# Mutations in a minibinder against ClpS

The target is the ATP-dependent Clp protease adapter protein ClpS from Actinomycetes.

Target sequence: MVSQSAQNLPVASESAPGTSPETTPSADVGLLDRPAEDNPWRVIVWNDPVNLMSYVTYVFRAHFHYSQDKARTLMMAVHQEGRATVFTGGREDAERHTSAMHGYGLWATFERDGG

Starting binder sequence: SDAEYLQELILFYLEDFREFLEALVKRLGDRLSPEARRIADQAFEAIENRDALKFVEKFVEFKAAAN

Co-folded model of the target and the binder:
Amino acid sequence: MVSQSAQNLPVASESAPGTSPETTPSADVGLLDRPAEDNPWRVIVWNDPVNLMSYVTYVFRAHFHYSQDKARTLMMAVHQEGRATVFTGGREDAERHTSAMHGYGLWATFERDGG
Amino acid sequence: SDAEYLQELILFYLEDFREFLEALVKRLGDRLSPEARRIADQAFEAIENRDALKFVEKFVEFKAAAN
Repeated sequence: MVSQSAQNLPVASESAPGTSPETTPSADVGLLDRPAEDNPWRVIVWNDPVNLMSYVTYVFRAHFHYSQDKARTLMMAVHQEGRATVFTGGREDAERHTSAMHGYGLWATFERDGG
Repeated sequence: SDAEYLQELILFYLEDFREFLEALVKRLGDRLSPEARRIADQAFEAIENRDALKFVEKFVEFKAAAN
């Protein structure tokens, strides 16, 4: 029962109808062309010699629900090219996925894509 | 059904994980600290219990302890 879209509402205790002065999402009117979170963010997994290739493939399938072929392609990129972009999206999602990759024991970072 | 998917997924890879962990423990046997060996035992127990999330947790802990 987690309301992701309402996460900013628990702290908006006194907001009356028509007033949302608190930290509303960056979807403010008029300036939505390029808010800081419109640029896509990439999650990058880096090669780590201690991780088994099948384990990396498993993680990509388990967390992202990728197909076997996609997960293996990404794993091969990590192994052969030293890194792979495994997710592109909003900043909060990229940060959450990076933390999840750390929880699986993978070396991961996230960075903004100039887009 | 996501839970069923994740359960079937981990079972598909568990033998690879078991073989890898066994080989690593054997290779490091004389150099494993008692703490790392305890964590490895817990990871093996997770495999026996088919507990994918516990295995991941203990495997990550094992790598940190064995470094």

All structures and binding effects described here are computational predictions, not experimental measurements.

## 1. Leu9Gln

When Leu9Gln is modeled in the starting binder, the complex is strongly destabilized. Leu9, in binder helix 1, rests against target Tyr58, Arg61 and Ala62, whereas the glutamine variant cannot be placed reliably. A polar amide probably replaces this nonpolar packing poorly in the starting design, which remains the parent sequence.

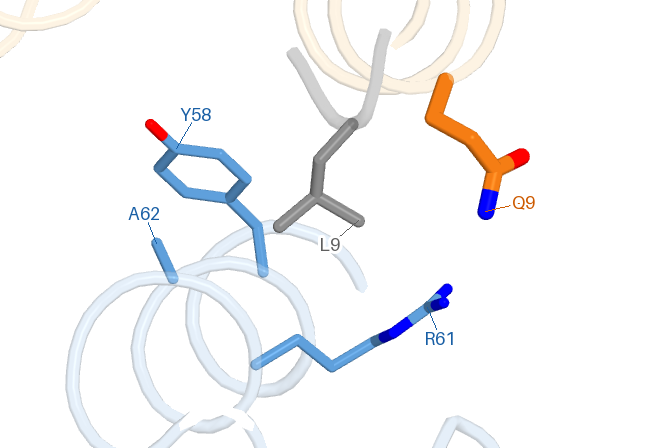
Leu9Gln overlaid on the parent pose near target Tyr58, Arg61 and Ala62, with the old side chain gray, the new one orange and target residues blue. The close-ups each come from a single predicted structure, whose polar contacts are dashed; the discussion ignores those that don't recur across predictions.

## 2. Asp2Glu and Leu9Val

Adding Asp2Glu and Leu9Val should make binding weaker. In the parent, Asp2 of helix 1 only grazes target His65; the variant has no dependable binding pose. The shorter valine may not reach the surface that Leu9 covers, although the two effects cannot be separated. Neither mutation is kept.

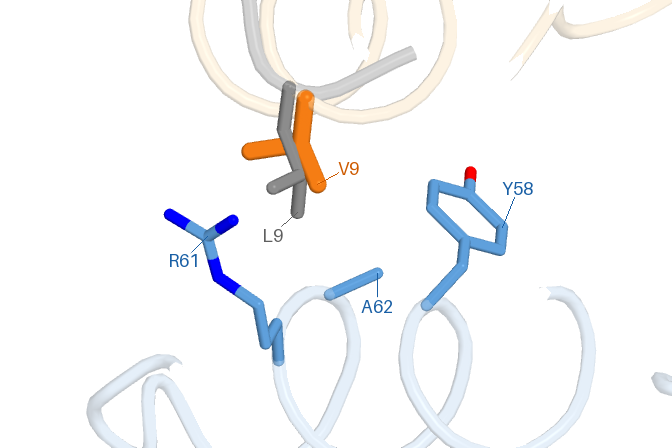
Leu9Val with target Tyr58, Arg61 and Ala62.

## 3. Tyr5Leu

Carrying Tyr5Leu, the binder is predicted to bind far worse than the parent sequence. Tyr5 in helix 1 lies against target His65, and with leucine the binder's placement becomes uncertain. A flat ring with a polar group may suit this site better than a branched hydrocarbon. Tyr5 stays.

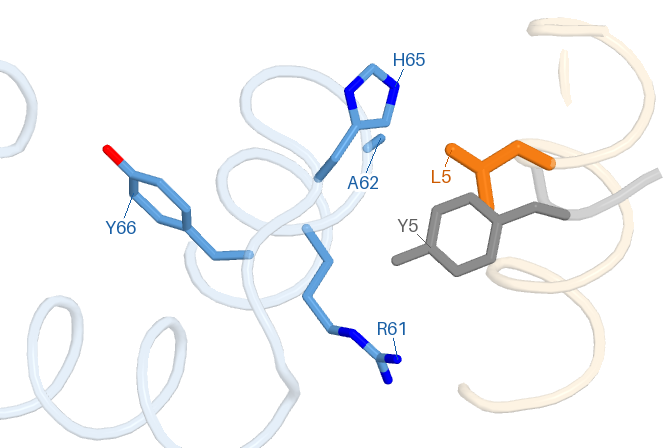
Tyr5Leu with target Arg61, Ala62, His65 and Tyr66.

## 4. Phe20Tyr

When Phe20Tyr is modeled, the stability of the complex is essentially unaffected. Both rings pack from helix 1 against target Leu52, and the tyrosine hydroxyl adds a hydrogen bond to the backbone of target Val50. That bond may only repay the cost of removing water from the hydroxyl. The mutation is not kept.

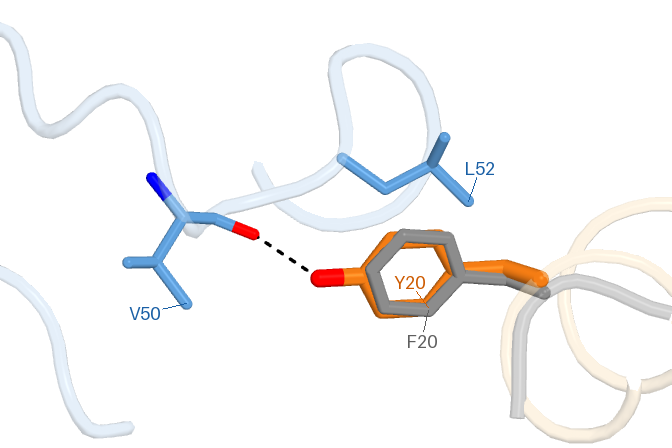
Phe20Tyr with target Val50 and Leu52.

## 5. Leu9Ala

Adding Leu9Ala should make binding much weaker. No reliable pose emerges, plausibly because a methyl group is too small to replace leucine against target Tyr58, Arg61 and Ala62. The parent sequence is unchanged.

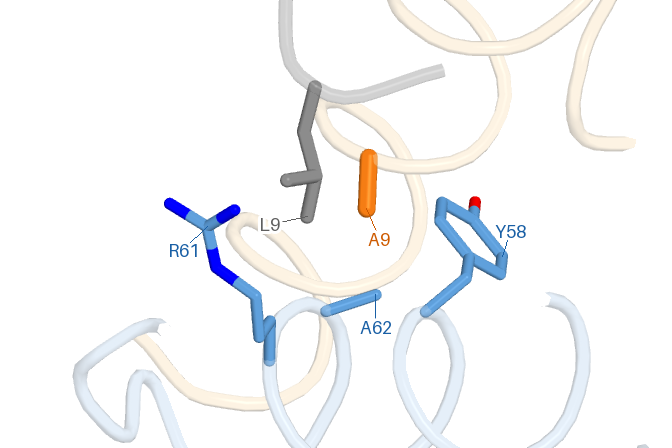
Leu9Ala overlaid on the parent pose, with target Tyr58, Arg61 and Ala62.

## 6. Leu9Trp

Carrying Leu9Trp, the binder is expected to bind far worse than the parent sequence. Its contacts cannot be assigned with confidence. Tryptophan is hydrophobic, but its rigid indole is probably too bulky for the space that leucine occupies. Leu9 is retained.

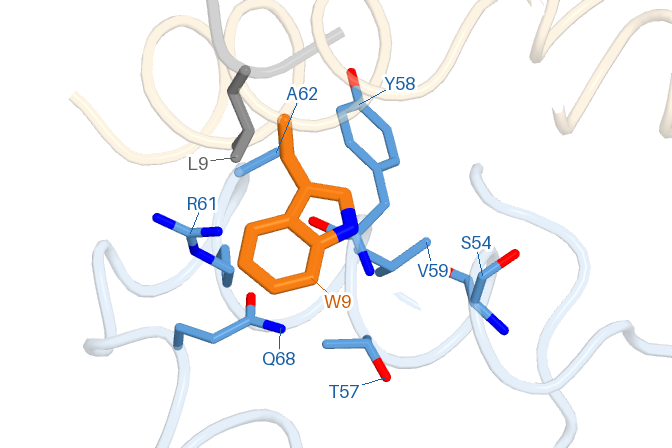
Leu9Trp overlaid on the parent pose, with nearby target residues including Thr57, Tyr58, Arg61 and Ala62.

## 7. Leu9Met

When Leu9Met is modeled, the complex is strongly destabilized. The leucine contacts again give way to an uncertain pose, although methionine is nonpolar and similar in size. This suggests that the starting interface depends on leucine's branched shape as well as its hydrophobicity. The mutation is discarded.

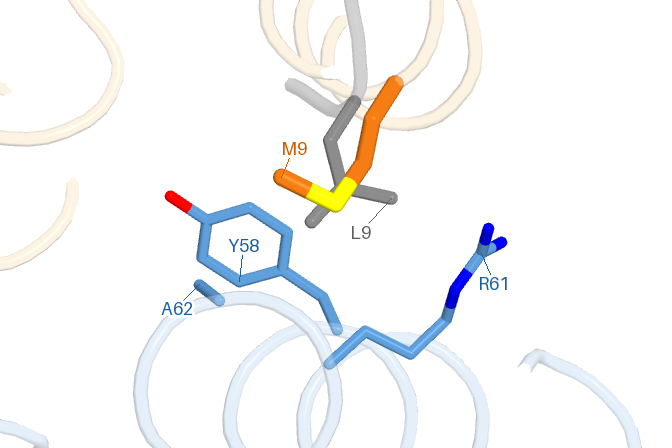
Leu9Met overlaid on the parent pose, with target Tyr58, Arg61 and Ala62.

## 8. Asp2Glu and Ile10Gly

Adding Asp2Glu and Ile10Gly should make binding much tighter. Both helix 1 positions make only marginal contact: Glu2 brushes target Ala62 as well as His65, and Gly10, like the isoleucine before it, skims target Tyr58. Elsewhere, binder Asp16 gains a hydrogen bond to target Ser54, binder Phe17 packs against that serine, and binder Val56 meets target Tyr55.

Removing the isoleucine side chain may let the binder settle differently, but the local contacts do not explain the gain, and neither mutation can be credited alone. The double mutant becomes the parent sequence.

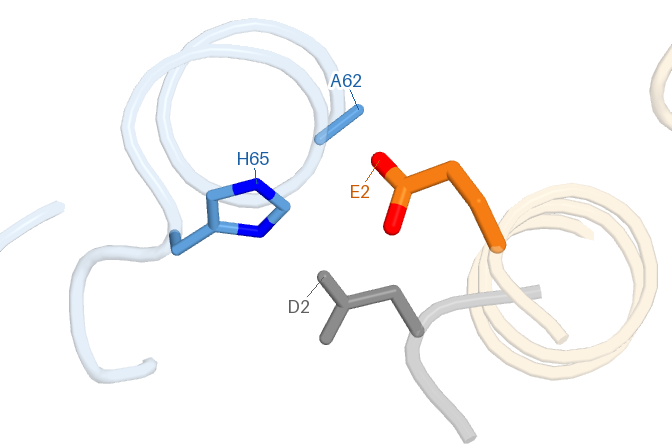
Asp2Glu with target Ala62 and His65.

## 9. Leu6Arg

Carrying Leu6Arg, the binder is predicted to bind better than the parent sequence. Position 6 in helix 1 still packs against target Ala62 and hydrogen bonds through its own backbone to target Tyr58. Arginine adds a hydrogen bond to the Ala62 backbone, so its long stem and polar tip may both be useful.

Binder Tyr5 also gains packing against target Arg61 and Ala62 and a hydrogen bond to the Arg61 backbone, while target Ser54 loses its hydrogen bond with binder Asp16 and its packing with binder Phe17. Leu6Arg is carried forward.

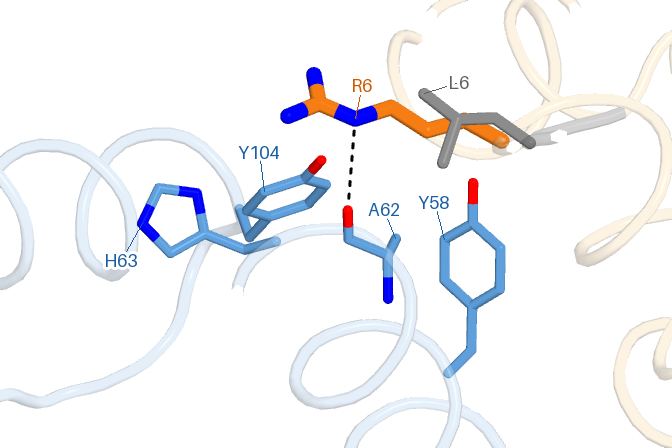
Leu6Arg with target Tyr58, Ala62, His63 and Tyr104.

## 10. Phe59Leu

When Phe59Leu is modeled, the complex is destabilized. Phe59 in binder helix 3 spans target Leu52 and Tyr55, whereas leucine reaches only Tyr55. The salt bridge between binder Lys63 and target Asp48 also disappears. The larger ring appears to cover this nonpolar patch better, and Phe59 stays.

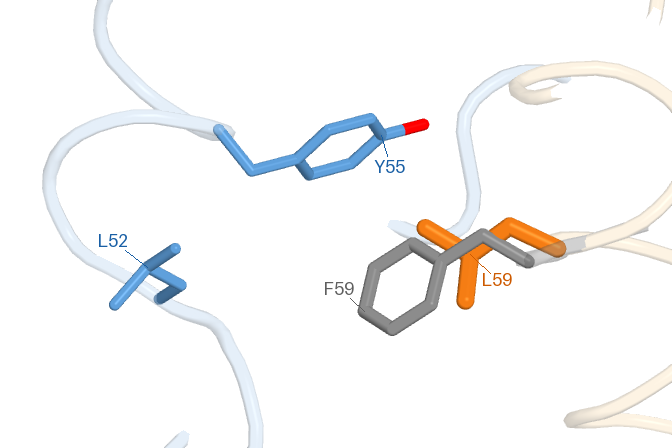
Phe59Leu with target Leu52 and Tyr55.

## 11. Tyr13Trp

Adding Tyr13Trp should make binding much weaker. Tyr13 in helix 1 lies against target Thr57, Tyr58 and Arg61 and hydrogen bonds to that arginine. Tryptophan trades both Arg61 interactions for packing against target Ser54.

Binder Asp16, Leu24 and Val56 lose their packing against target Ser54, Val50 and Tyr55, respectively, although binder Lys63 gains a hydrogen bond to target Asn51. The larger ring, lacking the hydroxyl, may disturb the fit well beyond its own site. The mutation is discarded.

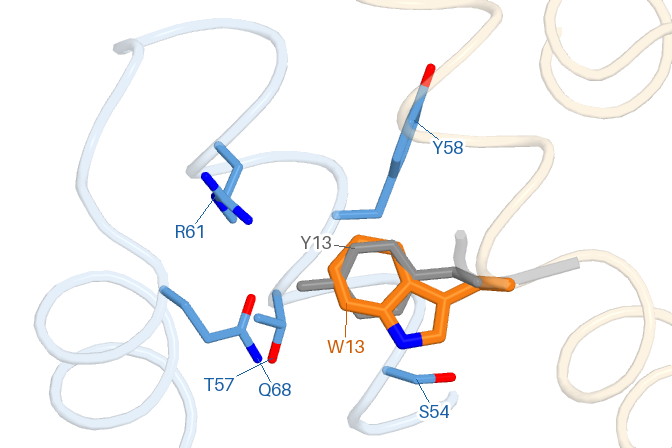
Tyr13Trp with target Ser54, Thr57, Tyr58, Arg61 and Gln68.

## 12. Phe12Pro

Carrying Phe12Pro, the binder is expected to bind about as well as the parent sequence. Phe12 in helix 1 makes only glancing contact with target Arg61 and Gln68, and proline makes no lasting contact.

Binder Glu2 gains packing against target His65, and binder Tyr13 gains contacts with target Ser54 and Gln68. Meanwhile, binder Tyr5 and Tyr13 stop packing against target Arg61, as does binder Leu24 against target Val50. These shifts may cancel, though they do not explain why a residue that usually disrupts helices is tolerated. Phe12 is retained.

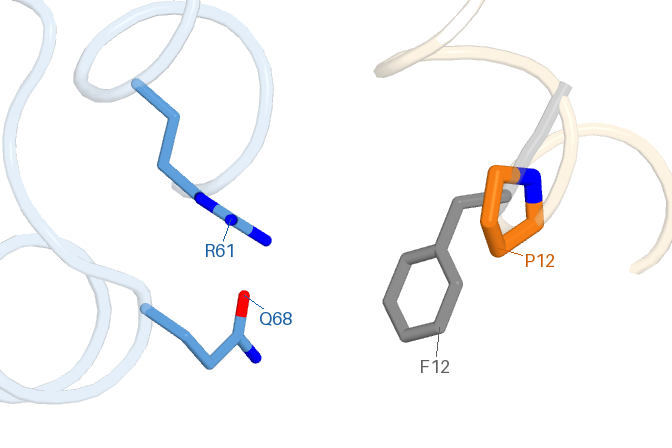
Phe12Pro with target Arg61 and Gln68.

## 13. Phe20Asp

When Phe20Asp is modeled, the complex is stabilized. In this parent, Phe20 rests against target Asn51 and Leu52. Aspartate keeps the Leu52 contact and hydrogen bonds to both the backbone and side chain of target Ser54. That serine lies near the start of a helix, where exposed backbone NH groups often suit a carboxylate. This may explain why aspartate helps where tyrosine, bonding elsewhere, does not.

Binder Leu21 and Leu24 also close onto target Leu52, and binder Phe17 replaces Asp16 in packing against target Ser54, while binder Tyr5 loses its packing against target Arg61. Phe20Asp joins the parent sequence.

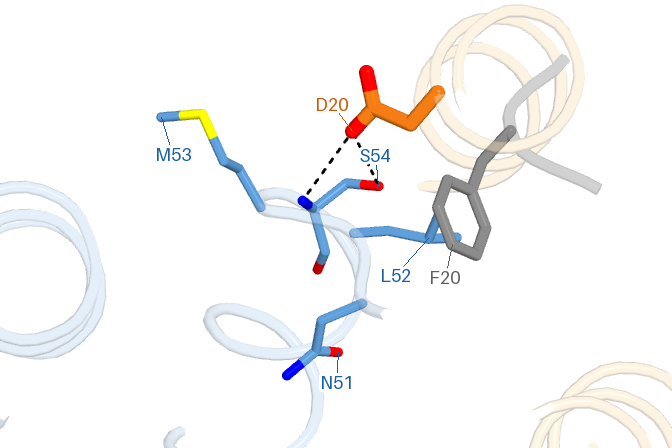
Phe20Asp with target Asn51, Leu52, Met53 and Ser54.

## 14. Tyr5His and Leu9Gln

Adding Tyr5His and Leu9Gln should make little difference to binding. His5 preserves tyrosine's packing against target Ala62 and His65 and its hydrogen bond to the target Arg61 backbone, adding bonds to His65 and the Ala62 backbone. Gln9 retains packing only against target Tyr58 but hydrogen bonds to target Arg61, which loses its bond to binder Tyr13.

The contrast with trial 1 may reflect compensation by histidine, or a more tolerant interface after the intervening mutations. Neither mutation is kept.

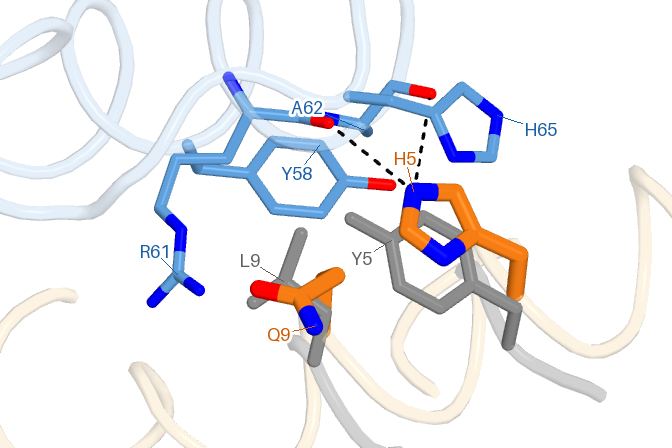
Tyr5His and Leu9Gln with target Tyr58, Arg61, Ala62 and His65.

## 15. Glu2Arg

Carrying Glu2Arg, the binder is predicted to bind much like the parent sequence. The hydrogen bond from Glu2 to target His65 is lost and arginine finds no steady partner, while binder Lys63 gains contact with target Val50. Tolerance of a charge reversal suggests that position 2 contributes little in this parent. Glu2 stays.

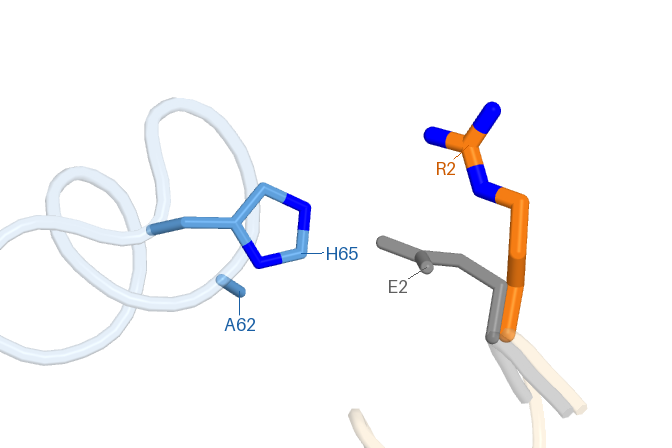
Glu2Arg with target Ala62 and His65.

## 16. Arg6Phe and Asp20Gln

When Arg6Phe and Asp20Gln are modeled, the complex is about as stable as before. Phe6 maintains the contacts with target Tyr58 and Ala62 and also reaches target Tyr104. Gln20 preserves aspartate's contacts, adding packing against target Ser54 and a hydrogen bond to the target Met53 backbone.

Among other shifts, binder Val56 loses contact with target Tyr104, and binder Glu2 loses its bond to target His65. Both replacements may be adequate, or their effects may offset. The parent sequence is unchanged.

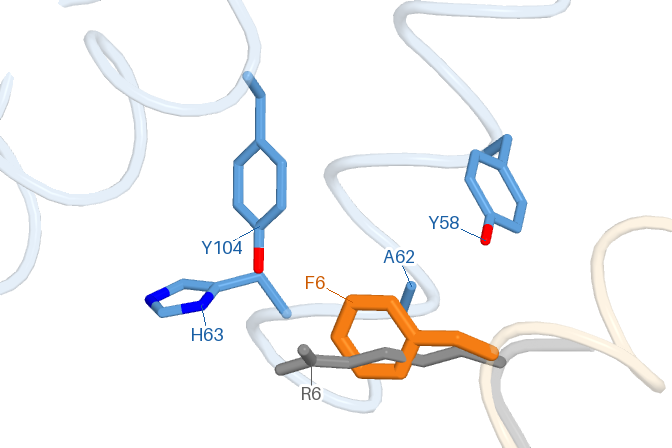
Arg6Phe with target Tyr58, Ala62, His63 and Tyr104.

## What the predictions favor

The best design is that of trial 13. It carries Asp2Glu, Leu6Arg, Ile10Gly and Phe20Asp and is predicted to bind far better than the start, with a confidently modeled interface.

Final binder sequence: SEAEYRQELGLFYLEDFREDLEALVKRLGDRLSPEARRIADQAFEAIENRDALKFVEKFVEFKAAAN

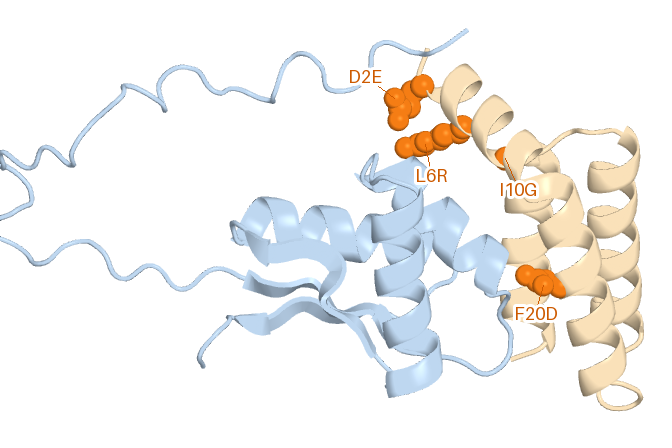
The final complex, with the target pale blue, the binder pale orange and side chains that differ from the start as orange spheres.

Against the target helix bearing Tyr58, Arg61 and Ala62, the predictions favor leucine at binder position 9, tyrosine at 13 and a ring capable of hydrogen bonding at 5. Arginine is preferred to leucine at 6. Glycine at 10 is favored together with glutamate at 2, although position 2 also accepts arginine and the peripheral position 12 tolerates change.

Near target Leu52 and Ser54, the predictions favor a polar side chain at binder position 20 that bonds to the serine, such as aspartate, with nonpolar Phe17, Leu21 and Leu24 around it. On binder helix 3, they favor phenylalanine at 59 over target Leu52 and Tyr55. Binder Val56 and Val60 cover target Tyr104, and binder Lys63 pairs with target Asp48, although mutations do not test these three positions or 17, 21 and 24.

The changes to avoid are tryptophan at 13, leucine at 5 or 59, and replacement of Leu9, which is tolerated only as glutamine alongside His5 in an already improved binder. An added hydrogen bond does not by itself ensure tighter predicted binding.